The target is dTDP-4-dehydrorhamnose 3,5-epimerase.

Target sequence: MQVTKLAIPGAYVFEPKRFGDDRGFFSETYNQKVFDELLPDTNFVQDNHSLSRDVGVLRGLHFQTPPFDQGKLVRVTRGKVLDVIVDIRVGSPTYGQHVAVELSADNWKQLWAPPGMAHGFCTLEPDTEFLYKVTNFYAPDHDAGIAYDDPDLDIDWPVTPDTVIQSEKDKQLPKLKDFNSPFQFKEE

Starting minibinder sequence: QRPRSNRELFEQAVEIYRRSRSAEEVERLLRRARREGVSDRELRAVLLIVGYHFGDKKRLKAALR

Predicted complex (target, then binder):
Amino acid sequence: MQVTKLAIPGAYVFEPKRFGDDRGFFSETYNQKVFDELLPDTNFVQDNHSLSRDVGVLRGLHFQTPPFDQGKLVRVTRGKVLDVIVDIRVGSPTYGQHVAVELSADNWKQLWAPPGMAHGFCTLEPDTEFLYKVTNFYAPDHDAGIAYDDPDLDIDWPVTPDTVIQSEKDKQLPKLKDFNSPFQFKEE
Amino acid sequence: QRPRSNRELFEQAVEIYRRSRSAEEVERLLRRARREGVSDRELRAVLLIVGYHFGDKKRLKAALR
């Protein structure tokens, strides 16, 4: 398994191996022993799966506030997304910076977003299936986010306000400047 | 009801641009789709994503002026 350290501290891209023959392939997409070596004390408690039928579907940028904060291990099993994380840990050397990674069934990449990231994605192919493991259960009273199109973030999404498909809830998310982050950066 | 999807339009637009790298040919596809009732929002969304796939977002953003 290849591991790539991202510019945001604590964030990684993982590339599991696929073993193929005429029937298809086998891939060990999560192994706790392997992940515990890189991410000790990380315990996944819930798996989520979404289907987005259209291109240009955007979900995010989301997080849950403490004590229900989430690390996320995200991947795409059909289709393709542009996946984005924004570092919202106060005191981080990369606070307010983002990383954008293409995740697809073809590249088989997984993104690890540690707690303290605002996370979202935009679909780049129809019928995209997005799967992820999280380190905390869904807590609706702690569900929060920041606007995907915040000019201070300057994220180069392949959509515009008149083409993007997003929920009404996501349309109402605050800008970074209007947001007091509940996360603190801790050096490891 | 049949789920809404821009799959067929997207797949056609990608194939045309892959083979020709012609924004003009993609525009012709999109104009036909408009005549068949596809919304301008859907056409523009497809065009932006095709431009992203091939690294030509600026060129293709202008195609539906």

All structures and outcomes here are computed predictions, with no experiment behind them.

## Positions 10 and 52

Q: What happens when the binder's Phe10 and Tyr52 both become Trp?

A: The mutant ranks about level with the starting design, which remains the baseline. In helix 1, Trp10 keeps the packing on target Val55 and Pro126 and adds Glu125. In helix 3, Trp52 still hydrogen-bonds to target Glu102 and newly reaches Leu82 and Asp156. Binder Arg7 and Leu48 lose some packing, perhaps offsetting these gains.

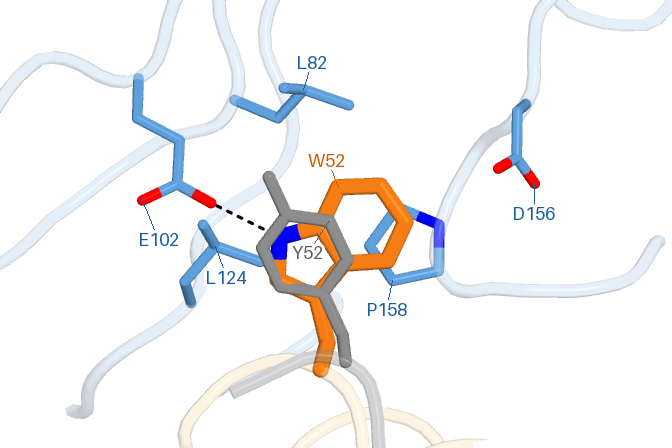
Tyr52 to Trp near target Leu82, Glu102 and Asp156, with the old side chain gray, the new one orange and target residues blue. Each close-up shows one of several predicted models, with close polar atoms joined by dashes; a bond that most other predictions lack is treated as absent in the text.

## Position 10

Q: How does Phe10 to Gln fare?

A: It ranks lower and is dropped. Phe10 rests against target Val55 and Pro126, a nonpolar patch that probably suits a ring better than a polar amide. The mutant cannot be placed reliably, so its contacts are unknown.

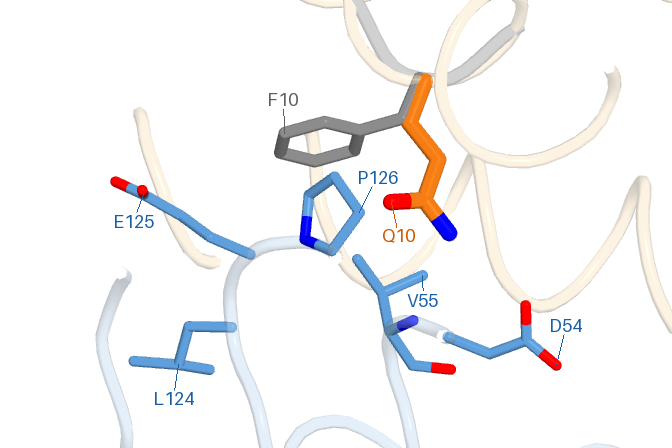
Phe10 to Gln, overlaid on the baseline's pose, near target Val55 and Pro126.

## Position 7

Q: What does Arg7 to Lys do in helix 1?

A: Computed binding goes up, making this the baseline. Both side chains pack against target Pro126 and Asp127, form a salt bridge with Asp127 and lie near the positive Arg78. These unchanged contacts do not explain the gain.

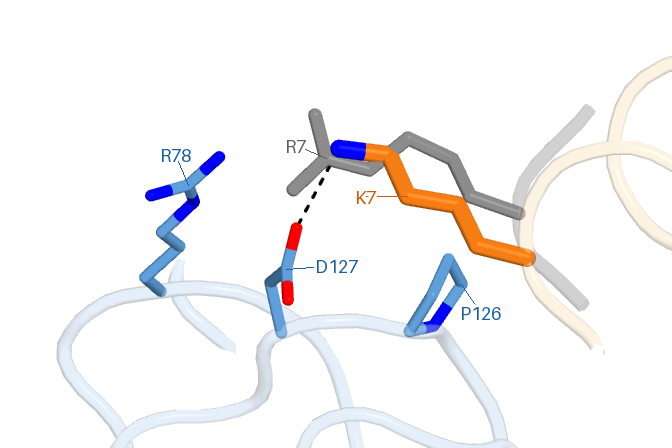
Arg7 to Lys beside target Arg78, Pro126 and Asp127.

## Positions 2 and 5

Q: What about Arg2 to Trp with Ser5 to Lys, in the opening loop?

A: The pair scores below the baseline and is set aside. Trp2 stays against target Arg53 and removes a like-charge pairing, but Lys5 loses serine's faint contact with target Arg53 and Asp54. A new positive charge there may be unwelcome, though neither swap is tested alone.

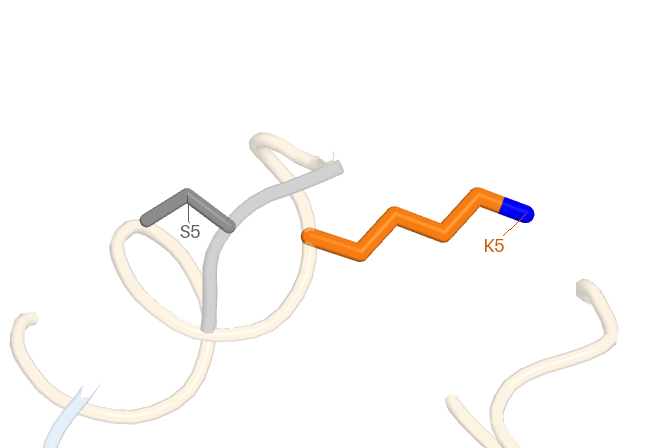
Ser5 to Lys, with the old binder overlaid on the new pose and no target residue close enough to draw.

## Position 45

Q: How does the complex respond to Ala45 to Val in helix 3?

A: The swap is predicted to stabilize it and is kept. Valine meets target Thr163 as alanine does, and its extra methyl groups may fill the space better. Binder Arg41 gains packing against that threonine, while binder Leu48 loses target Val159.

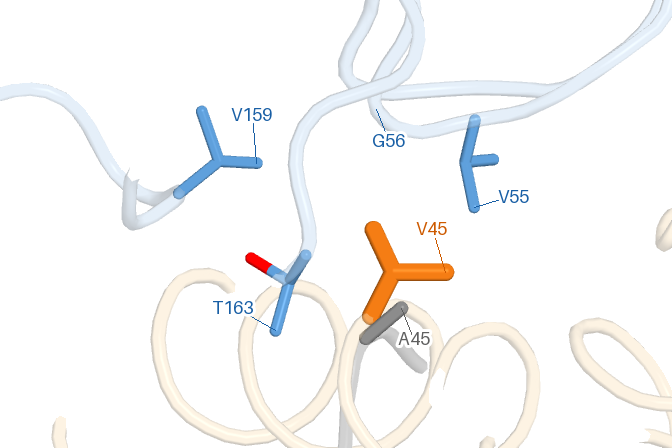
Ala45 to Val near target Val55, Val159 and Thr163.

## Positions 5 and 57

Q: Where does Ser5 to Thr with Lys57 to Arg rank?

A: It ranks higher, and both swaps join the baseline. Thr5 lies against target Arg53, as serine does. In helix 4, Arg57 preserves the salt bridge to target Asp156 and adds a hydrogen bond to the backbone of target Trp157. Arginine's broad, donor-rich tip suits this double role, but either swap could supply the gain.

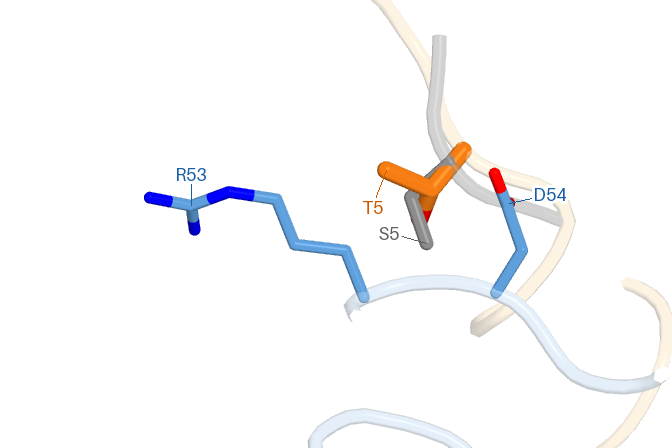
Ser5 to Thr beside target Arg53 and Asp54.

## Positions 47 and 53

Q: What follows from Leu47 to Val with His53 to Leu, both in helix 3?

A: Together they are predicted to be helpful, and both carry forward. Position 47 has no lasting target contact either way. Leu53 keeps the packing on target Leu124 but gives up histidine's hydrogen bond to that residue's backbone and its contact with target Lys80. Binder Tyr52 loses target Glu102, while binder Phe10 gains target Glu125. A nonpolar fit may outweigh the lost hydrogen bonds, although the two swaps' effects cannot be separated.

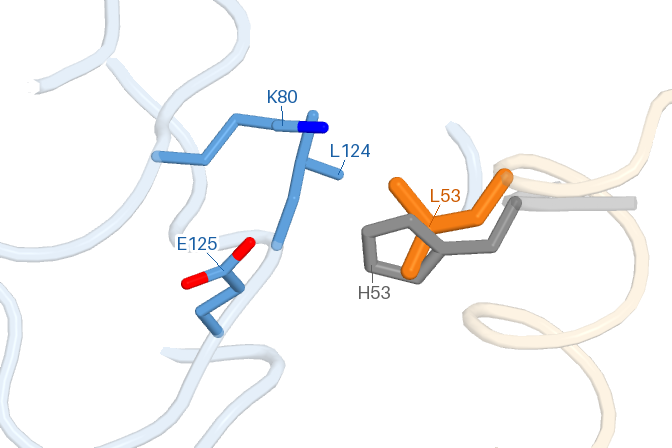
His53 to Leu near target Lys80, Leu124 and Glu125.

## Position 2

Q: What does reversing a loop charge with Arg2 to Asp do?

A: Computed binding stays about the same, and the baseline keeps Arg2. A like-charge pairing with target Arg53 becomes a salt bridge. So near the chain's end, mobility and competing water may make that bridge worth little.

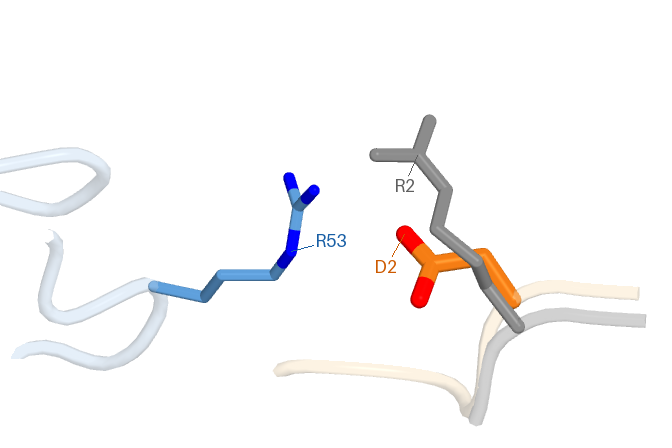
Arg2 to Asp beside target Arg53.

## Position 3

Q: And Pro3 to Lys, next along the loop?

A: It is predicted to be harmless but no improvement, so it is not kept. Proline only grazes target Arg53 and lysine finds no steady partner, suggesting that little depends on this side chain.

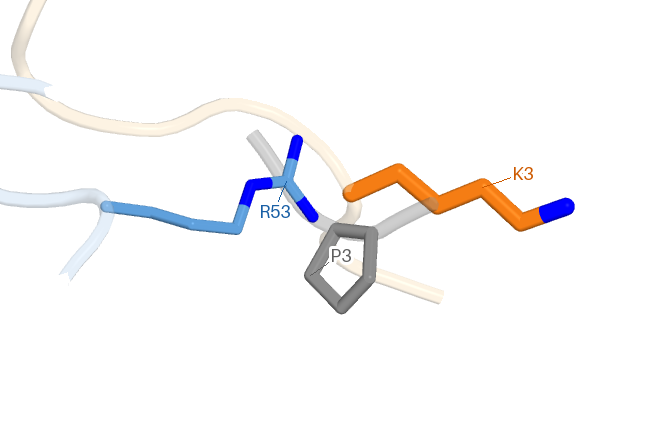
Pro3 to Lys near target Arg53.

## Position 5

Q: How does Thr5 to Tyr compare with the baseline?

A: It scores far below, so Thr5 stays. Packing shifts from target Arg53 and Asp54 to Asp54 and Val55, and binder Asn6 loses its hydrogen bonds to those last two residues. The bulky ring probably pushes the loop out of position.

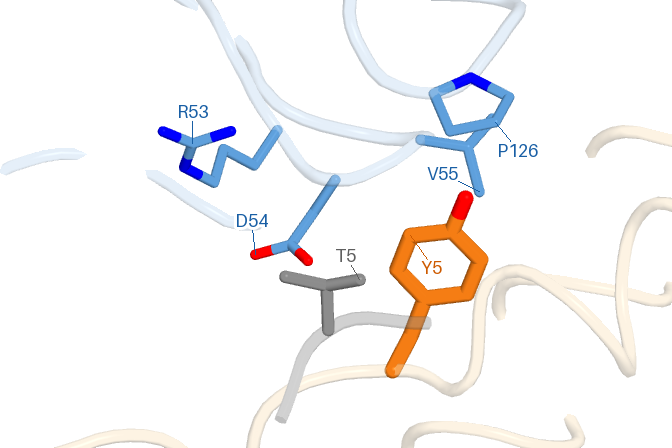
Thr5 to Tyr among target Arg53, Asp54, Val55 and Pro126.

## Positions 11 and 14

Q: What is the effect of Glu11 to Tyr with Val14 to Ser in helix 1?

A: The mutant ranks about the same, and the baseline stands. Tyr11 settles against target Pro126, which glutamate only brushes, while position 14 makes no regular target contact in either form. The added packing brings no net gain in this pair.

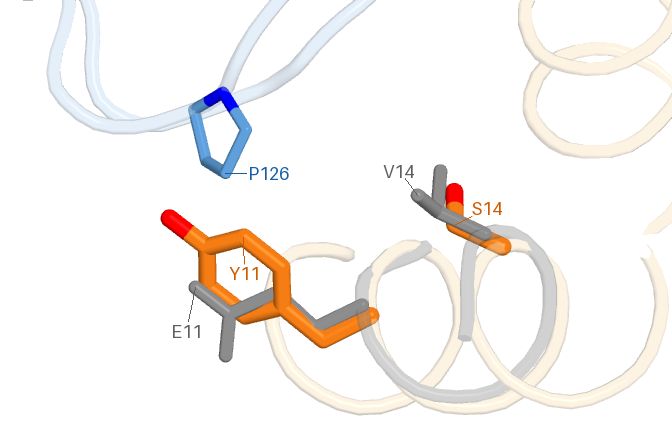
Glu11 to Tyr and Val14 to Ser, with target Pro126.

## Position 42

Q: What comes of Glu42 to Val in helix 3?

A: Computed binding goes down, and the swap is discarded. Neither side chain steadily touches the target, yet binder Thr5 loses target Arg53 and binder Asn6 loses target Asp54. The effect seems indirect, perhaps because valine favors a helix less than glutamate does.

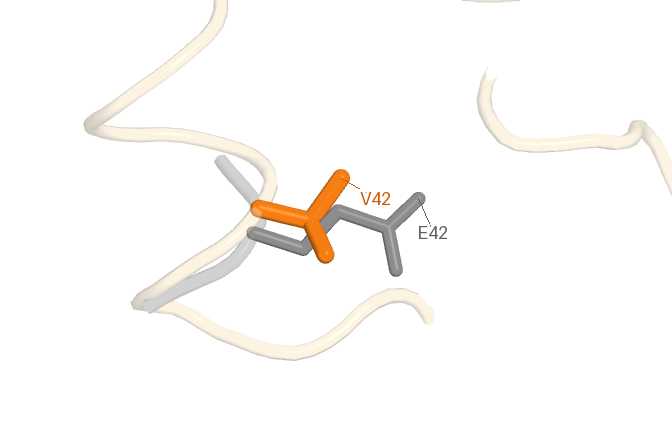
Glu42 to Val, with no target residue near enough to show.

## Positions 41 and 52

Q: How does Arg41 to Ala with Tyr52 to Arg turn out?

A: This helix 3 pair is predicted to be very harmful and is rejected. Alanine cannot reproduce Arg41's hydrogen bonds to the target backbone at Asp162 and Val164. Arg52 gains a salt bridge with target Glu102 but loses target Leu124, as does binder Leu53. Both changes plausibly cost something, in unknown shares.

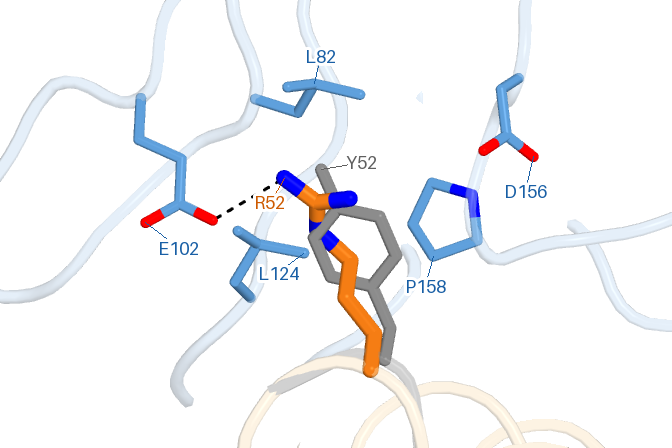
Tyr52 to Arg near target Leu82, Glu102, Leu124 and Pro158.

## Position 45 again

Q: What if Val45 becomes His?

A: The mutant ranks far lower, so valine remains. Histidine keeps target Thr163, adds packing on Val55 and Ile165, and hydrogen-bonds to the Val55 backbone. However, binder Thr5 parts from target Arg53, and binder Asn6 from target Asp54. The larger side chain may make its contacts at the loop's expense.

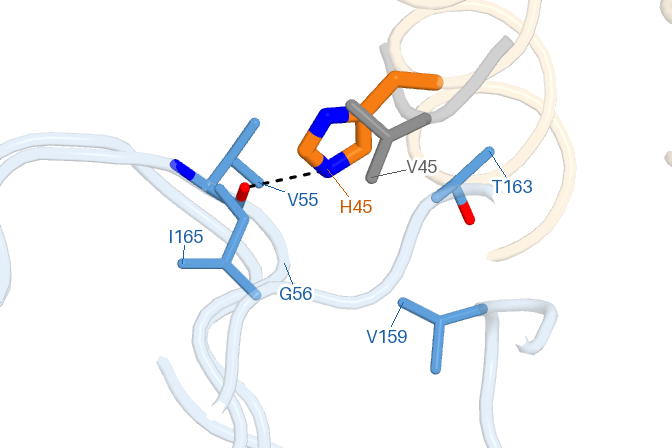
Val45 to His among target Val55, Thr163 and Ile165.

## Positions 6 and 48

Q: What results from Asn6 to Leu with Leu48 to Tyr?

A: The pair is predicted to destabilize the complex and is not adopted. In the loop, Leu6 touches target Asp54 and Val55 but lacks Asn6's hydrogen bonds to them. In helix 3, Tyr48 keeps target Thr163 and adds Thr160. The missing bonds are a plausible cause, though tyrosine may contribute.

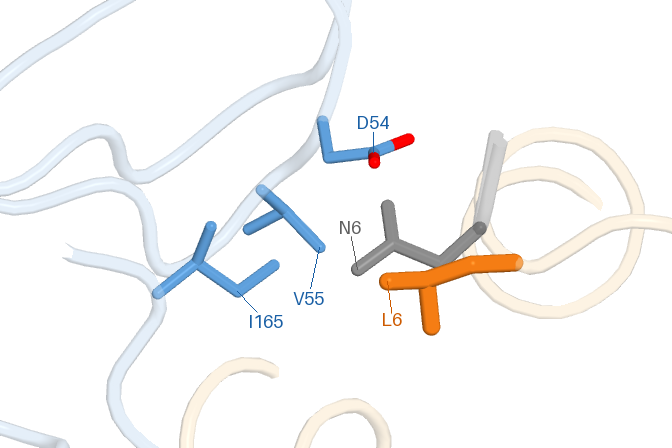
Asn6 to Leu near target Asp54, Val55 and Ile165.

## Positions 5 and 7

Q: How does Thr5 to Asp with Lys7 to Leu perform?

A: Computed binding goes down sharply, and neither swap is kept. Asp5 loses threonine's hold on target Arg53 and Asp54, and binder Asn6 loses its hydrogen bonds. Leu7 lies against target Arg53 and Pro126 but cannot form lysine's salt bridge with target Asp127. Either loss could matter.

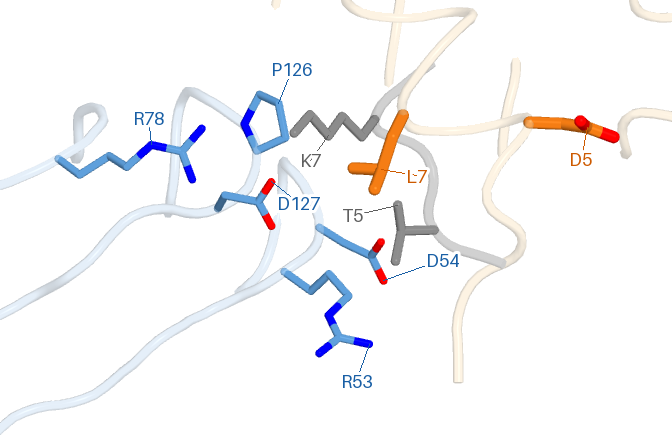
Thr5 to Asp and Lys7 to Leu near target Arg53, Asp54, Pro126 and Asp127.

## Position 46

Q: What does Val46 to Ala change in helix 3?

A: The mutant scores far below the baseline and is dropped. Valine only skims target Val55, and alanine has no steady contact. Binder Phe10 also loses target Glu125, and binder Ile49 loses target Gly56. These modest changes hardly explain so large a fall; Val46 may support the binder's own fold.

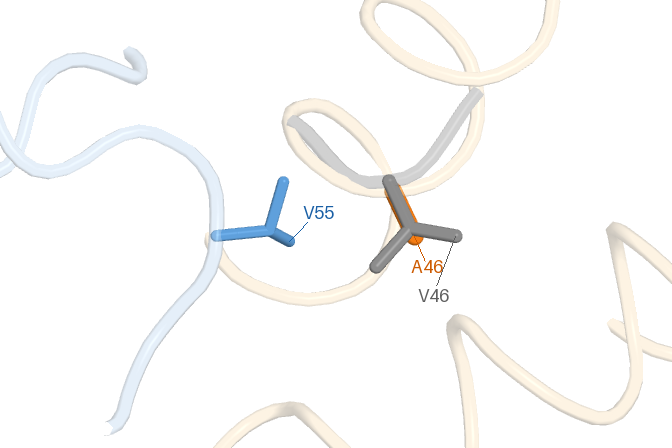
Val46 to Ala near target Val55.

## Position 43

Q: Where does Leu43 to Ile, also in helix 3, land?

A: It scores about level with the baseline, which keeps leucine. The two side chains are alike in size and hydrophobicity, and neither consistently meets the target.

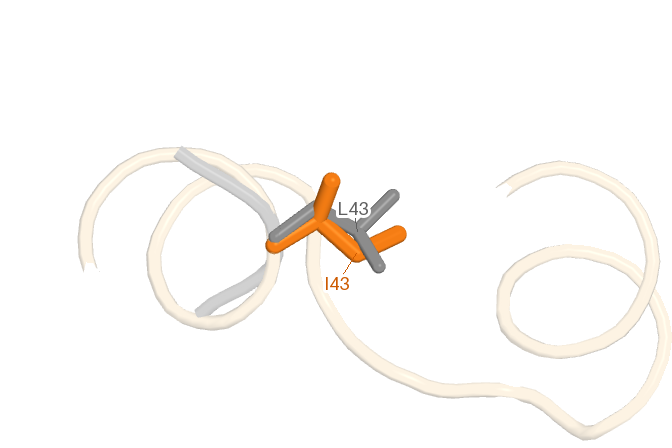
Leu43 to Ile, with no target residue within drawing range.

## The best design

The best design ranks far higher than the start and has a confidently predicted interface. It carries Ser5 to Thr, Arg7 to Lys, Ala45 to Val, Leu47 to Val, His53 to Leu and Lys57 to Arg.

Final sequence: QRPRTNKELFEQAVEIYRRSRSAEEVERLLRRARREGVSDRELRVVVLIVGYLFGDRKRLKAALR

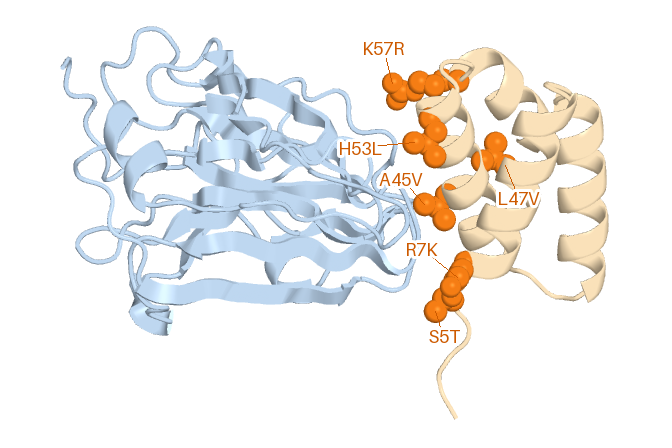
The final complex, with the target pale blue, the binder pale orange and the changed side chains as orange spheres.

The predictions favor a nonpolar center, with binder Phe10 on target Val55 and Pro126, and binder Ile49, Tyr52 and Leu53 around target Leu124. Binder Val45 and Leu48 cover target Thr163, and position 45 prefers valine to either alanine or histidine.

Around this center, the favored design has polar anchors. A compact Thr5 sits beside Asn6, which hydrogen-bonds to target Asp54 and Val55. Binder Lys7, Arg44 and Arg57 pair with target Asp127, Asp162 and Asp156 respectively, while binder Arg41 reaches the target backbone.

The predictions argue against bulk at binder positions 5 and 45, a polar amide at 10, valine at 42 and trimming Val46. Above all, they disfavor new contacts gained at the cost of the binder loop's hold on target Asp54.